We started from an antibody Fv that sat against a DUF934 domain-containing protein from Azonexaceae, with all six of its CDR loops touching the target. Every structure and every effect on binding described here was computed by a model, and none was measured.

The target sequence: MEPPMKRIIKNGTVVDDGWQILTASDFKPGLLAGKARRIILPLQSYLKHADAISNSVASVGALLEPDDDPASLLPHLGRLPLIAVNFPSFVDGRGYSIGRLLRSRYAFTGELRAVGDILRDQLYFLGRCGFNAFALREDQDPDAALGAFADYAWQPDTSGPFKAESSRRDG

The starting design: VH: EVQLVESGGGLVQPGGSLRLSCSASGFTFSDYFMHWVRQVPGKGLVWISFTYPDGSRTAYADSVRGRFIISRDNAKNTLYLEMNNLRGEDTAVYYCARLIPSIADWGQGTLVTVSS VL: DIQLTQSPDSLAVSLGERATINCKSSQSLVKSFTGKNGLNWYQQRPGQPPRLLIHWASTRDSGVPDRFSGSGFGTDFTLTITSLQAEDVAIYYCQQTYSKRLTFGQGTKLEIK

Predicted starting complex, target first:
């Protein structure tokens, strides 16, 4: 039995998450026939099935690990609706650099999602790196985490946390 | 080869101040949280502080909060620990470290002795 | 803070024999996204900095001999050293990576009998 839909923070609001992260072994090509499917594949699985994905009706994102080379996604950025970056530990900072690279250097315009060991304390810094979606660690309440930022004006309908961030003077 | 080299340790009187430095090479310094961990001679390891990859946020053990200041200069690949109002219980070897679950790099340590 | 309690505080084991060191956490170290445990083991030989042996409770770090193994889940963890060798004389520490404020076990001193 699968758990209920996870709630995440996206563009400054708490939303129900319709995306499912699959392992390489859980993915079957037949899943691409589902027109309402939203799946996230590990980088190597995404690359392995890229042609089938481009010919399918499914929405398919890619998951990057800290050791993955985000340049591998360059040929696919125009079609990727979502890139997730895994943070295996709160203190693993490699994902921040991946996010900055994707958003600034590669100009990725889709959803850039932080997953894994994501604590409320990181949301400000993740936003500055270009992340606009945040799947918090299970012991973190997304409503409470978002409420901690409610003292400042977010502008969730125009851009990610960068815009709200740049208009603040909080030290 | 990853290298972390601490410097700035020495003998200081109670109430005094000292600044430790840690020179890093062999990895992209600005990608990682950096930590200070200390060890009283003959005793166990105690975490002191970390700083975010860009230096914008820090955390401290309660025993040093308000007295120690961690900082970094990413252009120089250098981590710092400014230690103020030093006490006898601060006598320890201070290690600079890069600590994530799958990677742990430590310097050789620098001894700080607080004695009158 | 998460408390890590090691047992025993010290042990003496004959060359070629097995040493077992336990680490108990005051709370679960399971990270829900991966199901992995945020628990590392370090070796510290006299006069040297710590060396990472095991990460994620059971994964040997690169270059660590296969006589070292880690096991456990949740709150209870074990470091096992088989076929003990003279260079294994050291203090062993467990360390949690679950909380922002990292903590270490108090250490276990391993000597040759």
């Amino acid at each position: 039995m699968e758990p209920p839909m996870k709630r995440i923070i996206k563009n400054g609001t708490v939303v129900d998450d319709g995306w499912q992260i699959l392992t390489a072994s859980d993915f079957k090509p037949g899943l691409l026939a589902g027109k309402a499917r939203r799946i996230i594949l590990p980088l190597q699985s995404y690359l392995k099935h890229a042609d089938a994905i481009s010919n399918s009706v499914a929405s398919v994102g890619a998951l990057l690990e800290p050791d993955d080379d985000p340049a591998s996604l360059l040929p696919h950025l125009g079609r990727l609706p979502l890139i997730a970056v895994n943070f295996p530990s709160f203190v693993d900072g490699r994902g921040y650099s991946i996010g900055r690279l994707l958003r600034s250097r590669y100009a990725f315009t889709g959803e850039l999602r932080a997953v894994g060991d994501i604590l409320r304390d990181q949301l400000y810094f993740l936003g500055r790196c270009g992340f606009n979606a945040f799947a918090l660690r299970e012991d973190q309440d997304p409503d409470a985490a978002l409420g901690a930022f409610a003292d400042y004006a977010w502008q969730p309908d125009t851009s990610g946390p960068f815009k709200a961030e740049s208009s603040r003077r909080d030290g | 080869e990853v290298q972390l080299v601490e410097s700035g340790g020495g003998l200081v009187q109670p109430g005094g101040s000292l600044r430790l430095s840690c020179s890093a090479s062999g990895f992209t310094f600005s990608d990682y949280f950096m930590h200070w961990v200390r060890q009283v001679p003959g005793k166990g390891l105690v975490w002191i502080s970390f700083t975010y990859p860009d230096g914008s946020r820090t955390a401290y053990a309660d025993s040093v909060r308000g007295r120690f200041i961690i900082s970094r200069d990413n252009a120089k690949n250098t981590l710092y620990l400014e230690m103020n109002n030093l006490r006898g219980e601060d006598t320890a070897v201070y290690y600079c470290a890069r600590l994530i679950p799958s990677i742990a790099d430590w310097g050789q340590g620098t001894l700080v002795t607080v004695s009158s | 803070d998460i408390q890590l309690t090691q047992s025993p505080d010290s042990l003496a084991v004959s060359l070629g024999e097995r040493a077992t060191i336990n680490c108990k956490s005051s709370q679960s170290l399971v990270k829900s996204f991966t199901g992995k445990n945020g628990l590392n083991w370090y070796q510290q030989r006299p006069g040297q900095p710590p060396r990472l042996l095991i990460h994620w409770a059971s994964t040997r770090d690169s270059g660590v001999p296969d006589r070292f193994s880690g096991s456990g889940f949740g709150t209870d963890f074990t470091l096992t050293i088989t076929s003990l060798q003279a260079e294994d004389v050291a203090i062993y520490y467990c360390q949690q990576t679950y909380s922002k404020r990292l903590t270490f076990g108090q250490g276990t001193k391993l000597e040759i009998k």

Antibody residues carry H: or L: for the heavy or light chain, and residues without a prefix are the target's. Numbering runs sequentially along each chain.

At the centre, H:Phe33, H:Phe50, H:Ile100 and H:Pro101 gathered around the target loop from Ser89 to Asp92. H:Asp31 and H:Tyr32 met the adjoining helix at Arg94, while CDR-H2 leaned on Phe125. From the light chain, L:Lys31 and L:Lys100 formed salt bridges with Asp117 and Asp121, and L:Tyr98 held Arg137. A script chose the mutations, and each candidate was compared with the parent sequence, the best design up to that point.

The first candidate combined H:Y32L, H:Y52F and L:Y98F. What these did to predicted binding was weaken it. H:Phe52 added Asp121 and Gln122 to its packing on Phe125, and L:Phe98 still held Arg137, but H:Leu32 lost touch with Arg94. An aromatic ring offers arginine a flat face that leucine lacks, so that loss was a plausible cause, although it was not isolated.

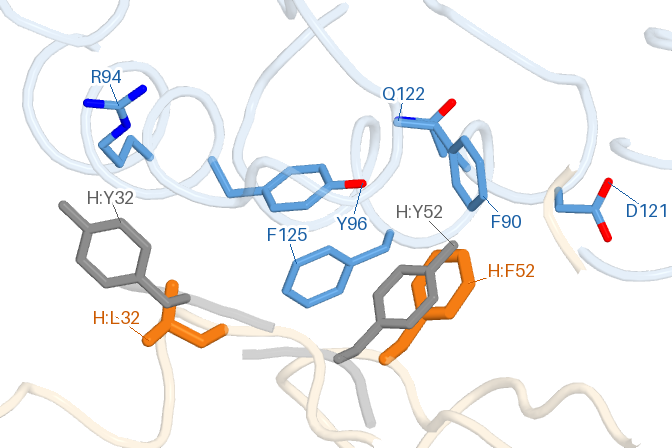
H:Y52F and H:Y32L near Arg94, Asp121, Gln122 and Phe125, with old side chains gray, new ones orange and target residues blue. Throughout, dashed lines are the polar contacts of just the one model drawn; the discussion ignores those that don't recur across predictions.

Next came H:R57L in CDR-H2, and its predicted consequence was preserved binding. The arginine had only grazed Asp121 and Tyr124, and the leucine similarly grazed Asp121 and Phe125. Apparently neither contributed much, and the parent sequence stayed.

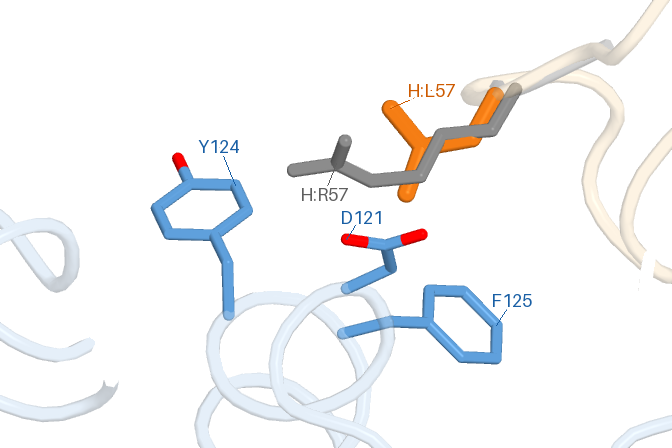
H:R57L beside Asp121, Tyr124 and Phe125.

For H:S56G next door, the computed binding outlook was likely neutral. The serine had brushed Phe125 and Arg128, while glycine made no lasting contact. Such light touches seemed dispensable, and the mutation was not kept.

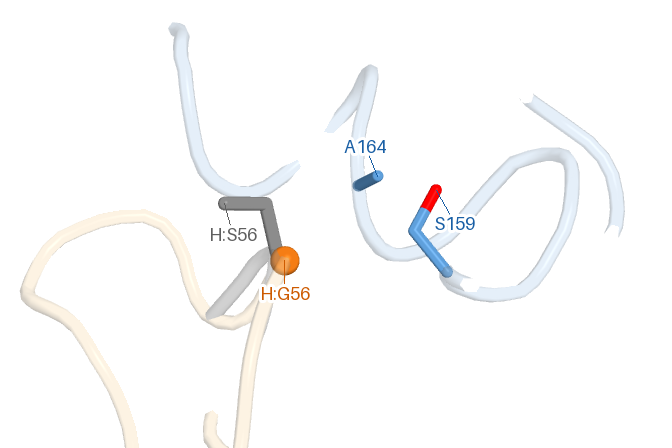
H:S56G with Ser159 and Ala164, the old binder laid onto the new pose.

With L:T97L in CDR-L3, the predicted outcome for engagement of the target was an improvement. Threonine had just reached Ser89, whereas leucine also brushed Phe90, Val91 and Asp117. Elsewhere, H:Phe33 gained packing against Asp92, and L:Lys31 moved its hydrogen bond from the Pro88 backbone to Ser89. A larger, nonpolar side chain probably suited the hydrophobic Phe90 and Val91 better. This became the parent sequence.

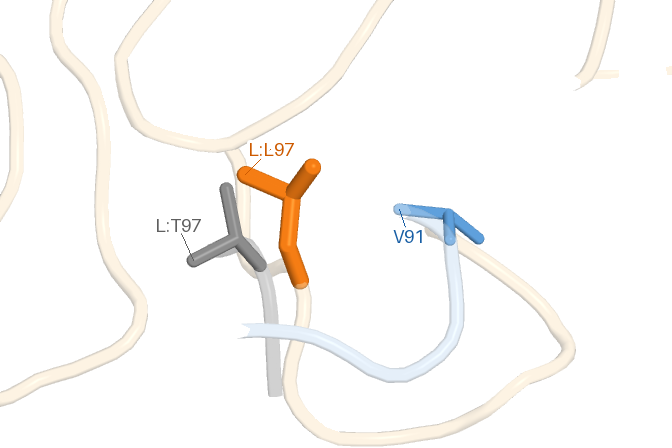
L:T97L beside Val91.

What was modeled next was H:G55E, H:R57S and L:S32F together, and they appeared to impair binding severely. In the parent sequence, H:Gly55 had made no stable contact, H:Arg57 had hydrogen-bonded to the Asp121 backbone, and L:Ser32 had rested on Glu138. The candidate could not be placed reliably on the target, so no new contacts could explain the drop.

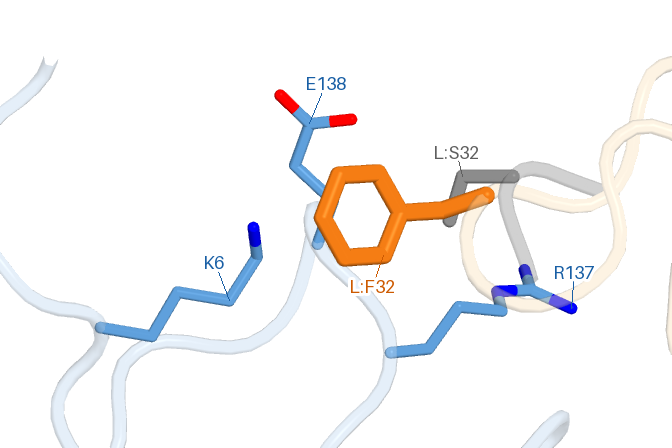
L:S32F near Lys6, Arg137 and Glu138.

What H:T51I, H:T58D and H:I100P did to predicted binding was weaken it greatly. Neither CDR-H2 position engaged the target before or after. In CDR-H3, H:Ile100 had covered Val91 and Asp92, but proline kept only Asp92, and L:Lys31 also lost its bond to Ser89. Uncovering Val91 or constraining the loop may have been costly, though the other two mutations could have acted indirectly.

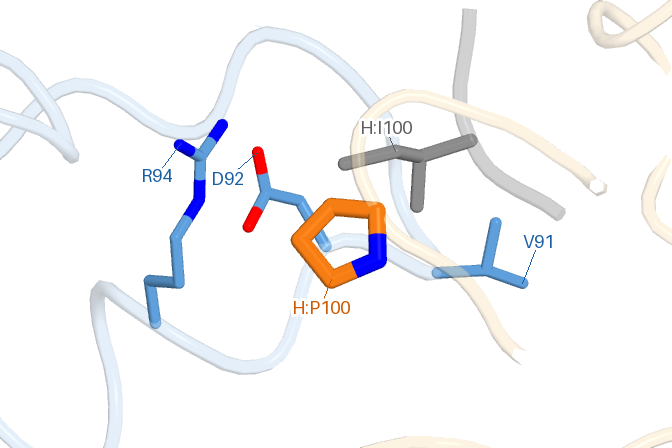
H:I100P near Val91, Asp92 and Arg94.

The predicted consequence of H:R57G with H:T58A was strengthened binding. Glycine gave up the arginine's bond to the Asp121 backbone and merely skimmed Phe125, while H:Ala58, like the threonine, stayed off the target. The pose shifted, however. H:Tyr52 gained packing on Tyr96, H:Pro53 on Gly93 and H:Ser56 on Phe125, as H:Phe33 left Phe90 and H:Asp54 left Phe125. Smaller residues may have let CDR-H2 settle against the helices. Neither mutation could be credited alone, and both were carried forward.

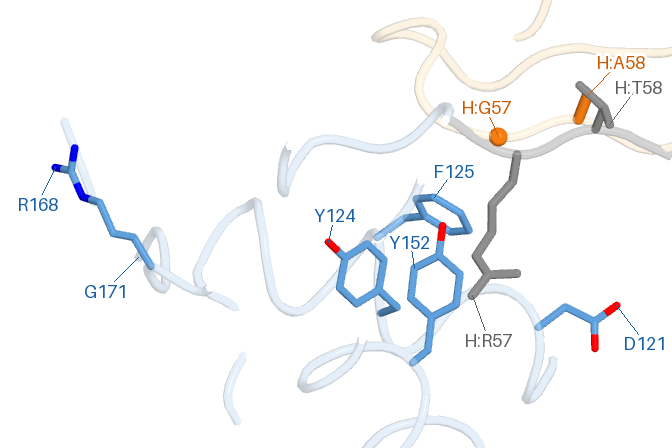
H:R57G and H:T58A with Asp121, Tyr124 and Phe125.

For H:F33W, H:Y52A and L:S99V, the computed binding outlook was strongly negative. H:Phe33 had fitted against Val91, Asp92, Gly93 and Tyr96, H:Tyr52 had spanned Tyr96, Gln122 and Phe125, and L:Ser99 had grazed Phe90. No dependable pose emerged, so it remained a guess that enlarging one central ring while removing another spoiled the fit.

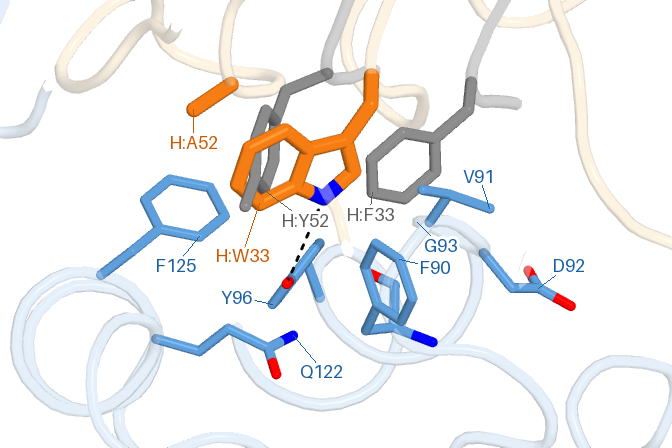
H:F33W and H:Y52A among Val91, Gly93, Tyr96, Gln122 and Phe125.

With L:K31Y in CDR-L1, the predicted outcome for engagement was essentially no change. Lysine had supplied a salt bridge to Asp117 and hydrogen bonds to Ser89 and the Pro88 backbone. Tyrosine instead hydrogen-bonded to Asp117 and lay against both it and Arg137. Nearby, L:Ser32 gained a hydrogen bond to Glu138, and L:Phe33 lost Val115. It looked like an even trade, and the parent sequence stayed.

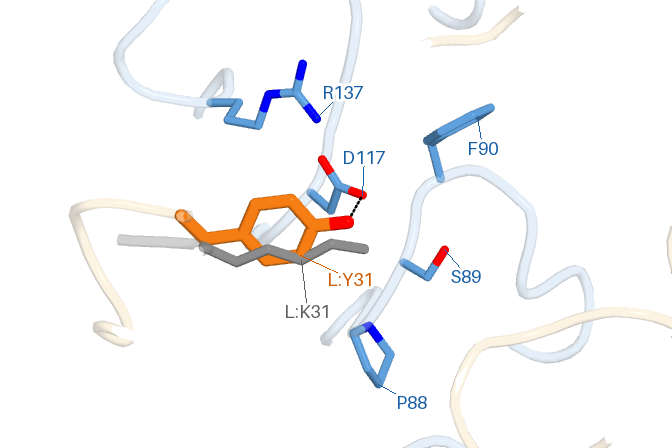
L:K31Y among Pro88, Ser89, Asp117 and Arg137.

Then H:S30N and L:F33H were modeled, and they appeared to leave binding unaffected. H:Asn30 brushed Ser97 just as serine had. L:Phe33 had touched Ile21, Asn86, Val115 and Gly116, of which histidine kept only Gly116. The pose shifted, and L:Lys31 came near the similarly charged Arg137. This suggested that the phenylalanine's broad packing was not essential. Neither mutation was kept.

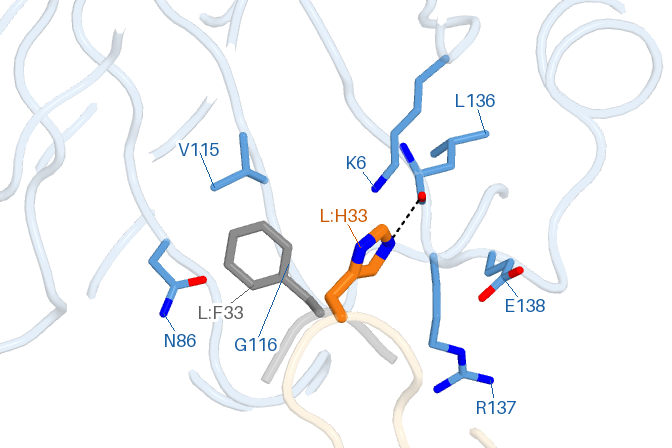
L:F33H near Asn86, Val115, Gly116 and Arg137.

What H:D31E, L:Y98L and L:S99G did to modeled binding was weaken it. H:Asp31 had made a backbone-to-backbone hydrogen bond with Arg94 and another hydrogen bond to Ser97, whereas the longer glutamate simply rested on Ser97. L:Leu98 kept the packing and backbone bond with Arg137, and L:Gly99 still grazed Phe90. Meanwhile, L:Lys100 came off Phe90, and L:Lys31 lost Ser89 and approached Arg137. The missing bonds to the helix may have mattered, but so may these light-chain changes.

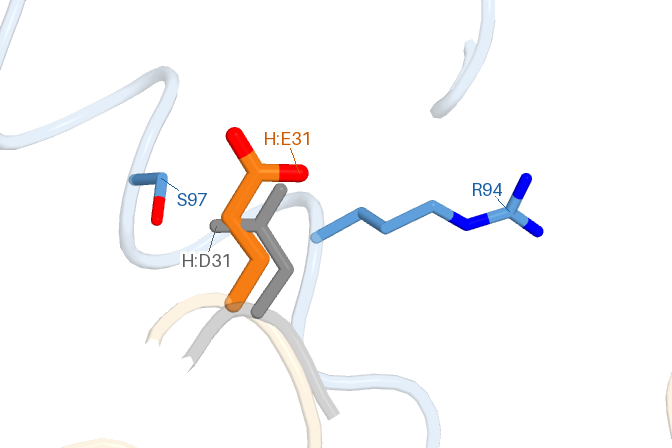
H:D31E beside Arg94 and Ser97.

The predicted consequence of H:Y32F with H:F33I, both in CDR-H1, was greatly weakened binding. H:Tyr32 had lain against Arg94, and H:Phe33 against Val91 through Gly93 and Tyr96. The new pose was too uncertain to read. Replacing a flat ring with a branched side chain seemed more disruptive than removing a hydroxyl, but the two were not tested separately.

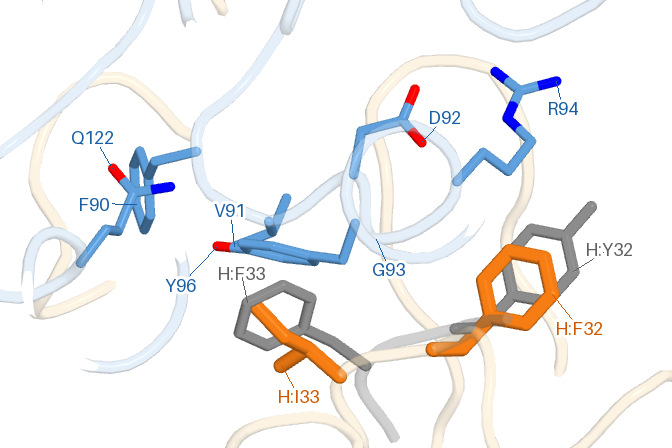
H:F33I and H:Y32F near Val91, Gly93, Arg94 and Tyr96.

For H:D31N, H:F50L and L:K100N, the computed binding outlook was sharply negative. The original residues had provided hydrogen bonds to Arg94 and Ser97, aromatic cover for Phe90 and Val91, and the salt bridge to Asp121, respectively. The model found no convincing placement. Asparagine cannot form that salt bridge and leucine offers less surface than phenylalanine, but any of the three could have contributed.

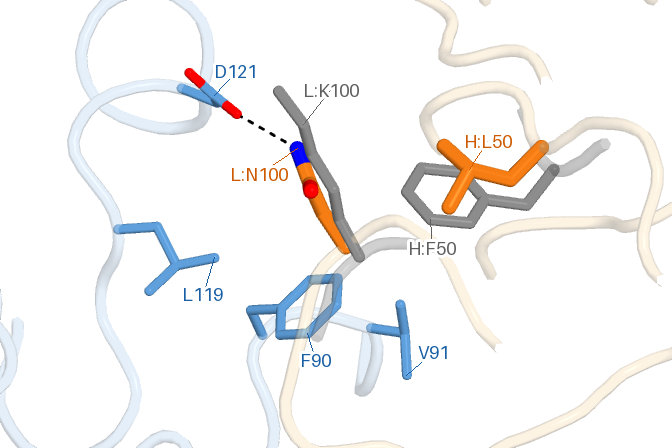
L:K100N and H:F50L with Phe90, Val91, Leu119 and Asp121.

With L:K31Y, L:G38S and L:D61N together, the predicted outcome for engagement was an improvement. Tyrosine again exchanged the lysine's contacts for a hydrogen bond to Asp117 and packing on Asp117 and Arg137. Again L:Ser32 bonded to Glu138 and L:Phe33 left Val115. L:Ser38 in CDR-L1 and L:Asn61 in CDR-L2 made no stable target contact, nor had their predecessors. Since L:K31Y alone had been neutral in the same parent sequence, the gain presumably needed one or both companions, though the contacts did not show why. All three were carried forward.

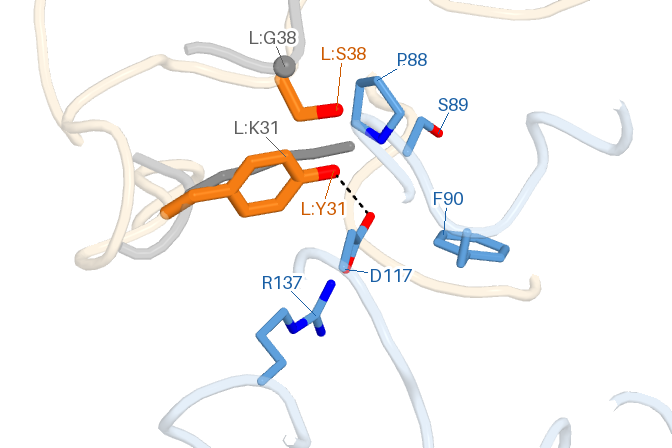
L:K31Y and L:G38S with Pro88, Ser89, Asp117 and Arg137.

What was modeled next was H:G57S with H:S102G, and the pair appeared to impair binding. H:Gly57 had skimmed Phe125 and H:Ser102, in CDR-H3, had skimmed Arg94, and both touches disappeared. So did the parent sequence's packing of H:Pro53 on Gly93, its salt bridge from H:Asp54 to Arg100, and its hydrogen bond from L:Tyr98 to Asp139. Small changes at the rim may have unsettled better contacts elsewhere.

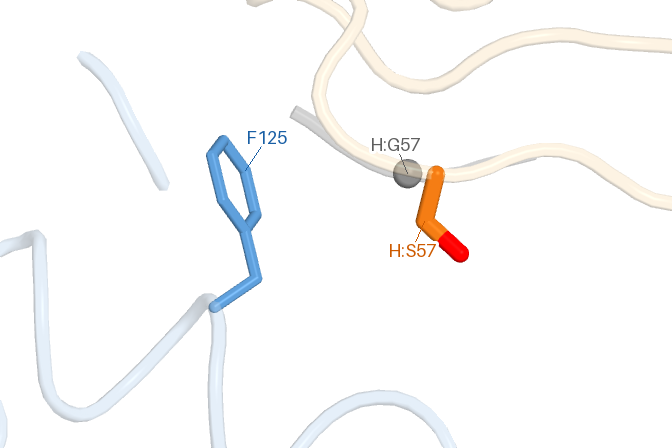
H:G57S beside Phe125.

What H:F33D, H:P101E and L:Y31R did to predicted binding was weaken it drastically. H:Phe33 had sat against the Val91 loop and Tyr96, H:Pro101 against Ser89, and L:Tyr31 against Asp117 and Arg137. No trustworthy pose remained. Putting a carboxylate against a largely hydrophobic patch was one plausible cost, though all three mutations introduced charge.

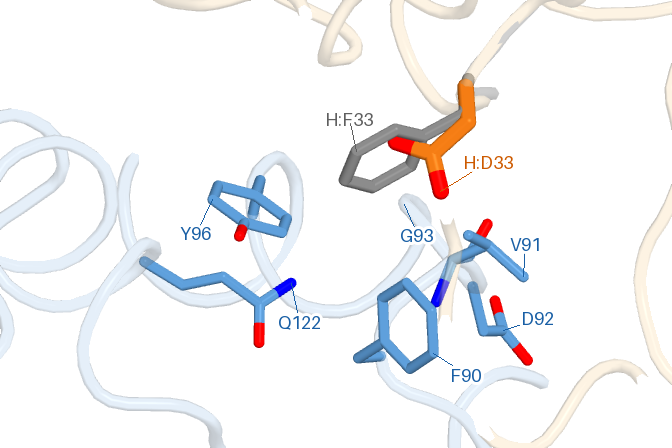
H:F33D near Val91, Asp92, Gly93 and Tyr96, the variant laid onto the earlier design's pose.

The best design overall therefore carried H:R57G, H:T58A, L:K31Y, L:G38S, L:D61N and L:T97L. Its predicted binding was far better than that of the starting design, and its interface was modeled with confidence.

The final design: VH: EVQLVESGGGLVQPGGSLRLSCSASGFTFSDYFMHWVRQVPGKGLVWISFTYPDGSGAAYADSVRGRFIISRDNAKNTLYLEMNNLRGEDTAVYYCARLIPSIADWGQGTLVTVSS VL: DIQLTQSPDSLAVSLGERATINCKSSQSLVYSFTGKNSLNWYQQRPGQPPRLLIHWASTRNSGVPDRFSGSGFGTDFTLTITSLQAEDVAIYYCQQLYSKRLTFGQGTKLEIK

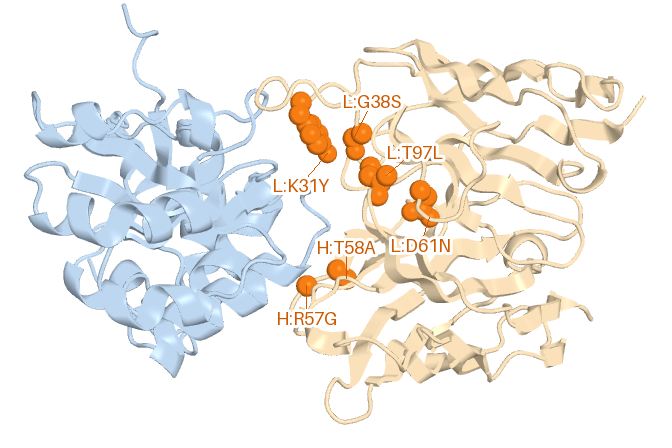
The whole final complex, with the target pale blue, the binder pale orange and side chains that differ from the start as orange spheres.

So what did this target want from a binder? The predictions favored hydrophobic cover for the loop around Phe90 and Val91, supplied by the rings of H:Phe33 and H:Phe50 together with H:Ile100, H:Pro101 and L:Leu97. That leucine was the only gain traced to a single mutation. Along the helices, they favored aromatic packing from H:Tyr32 and H:Tyr52, hydrogen bonds from the short H:Asp31, and complementary charges, with H:Asp54 facing Arg100 and L:Lys100 facing Asp121. They also favored the small pair H:Gly57 and H:Ala58. Near Asp117, either L:Lys31 or L:Tyr31 served, with tyrosine coming out ahead only alongside L:Ser38 and L:Asn61.

The predictions disfavored candidates that reshaped, trimmed or charged the hydrophobic centre. Every candidate that replaced H:Phe33, H:Phe50, H:Ile100 or H:Pro101 fared far worse. Those mutations always came with others, so individual blame stayed uncertain, but the predictions favored leaving that centre intact and refining the residues around it.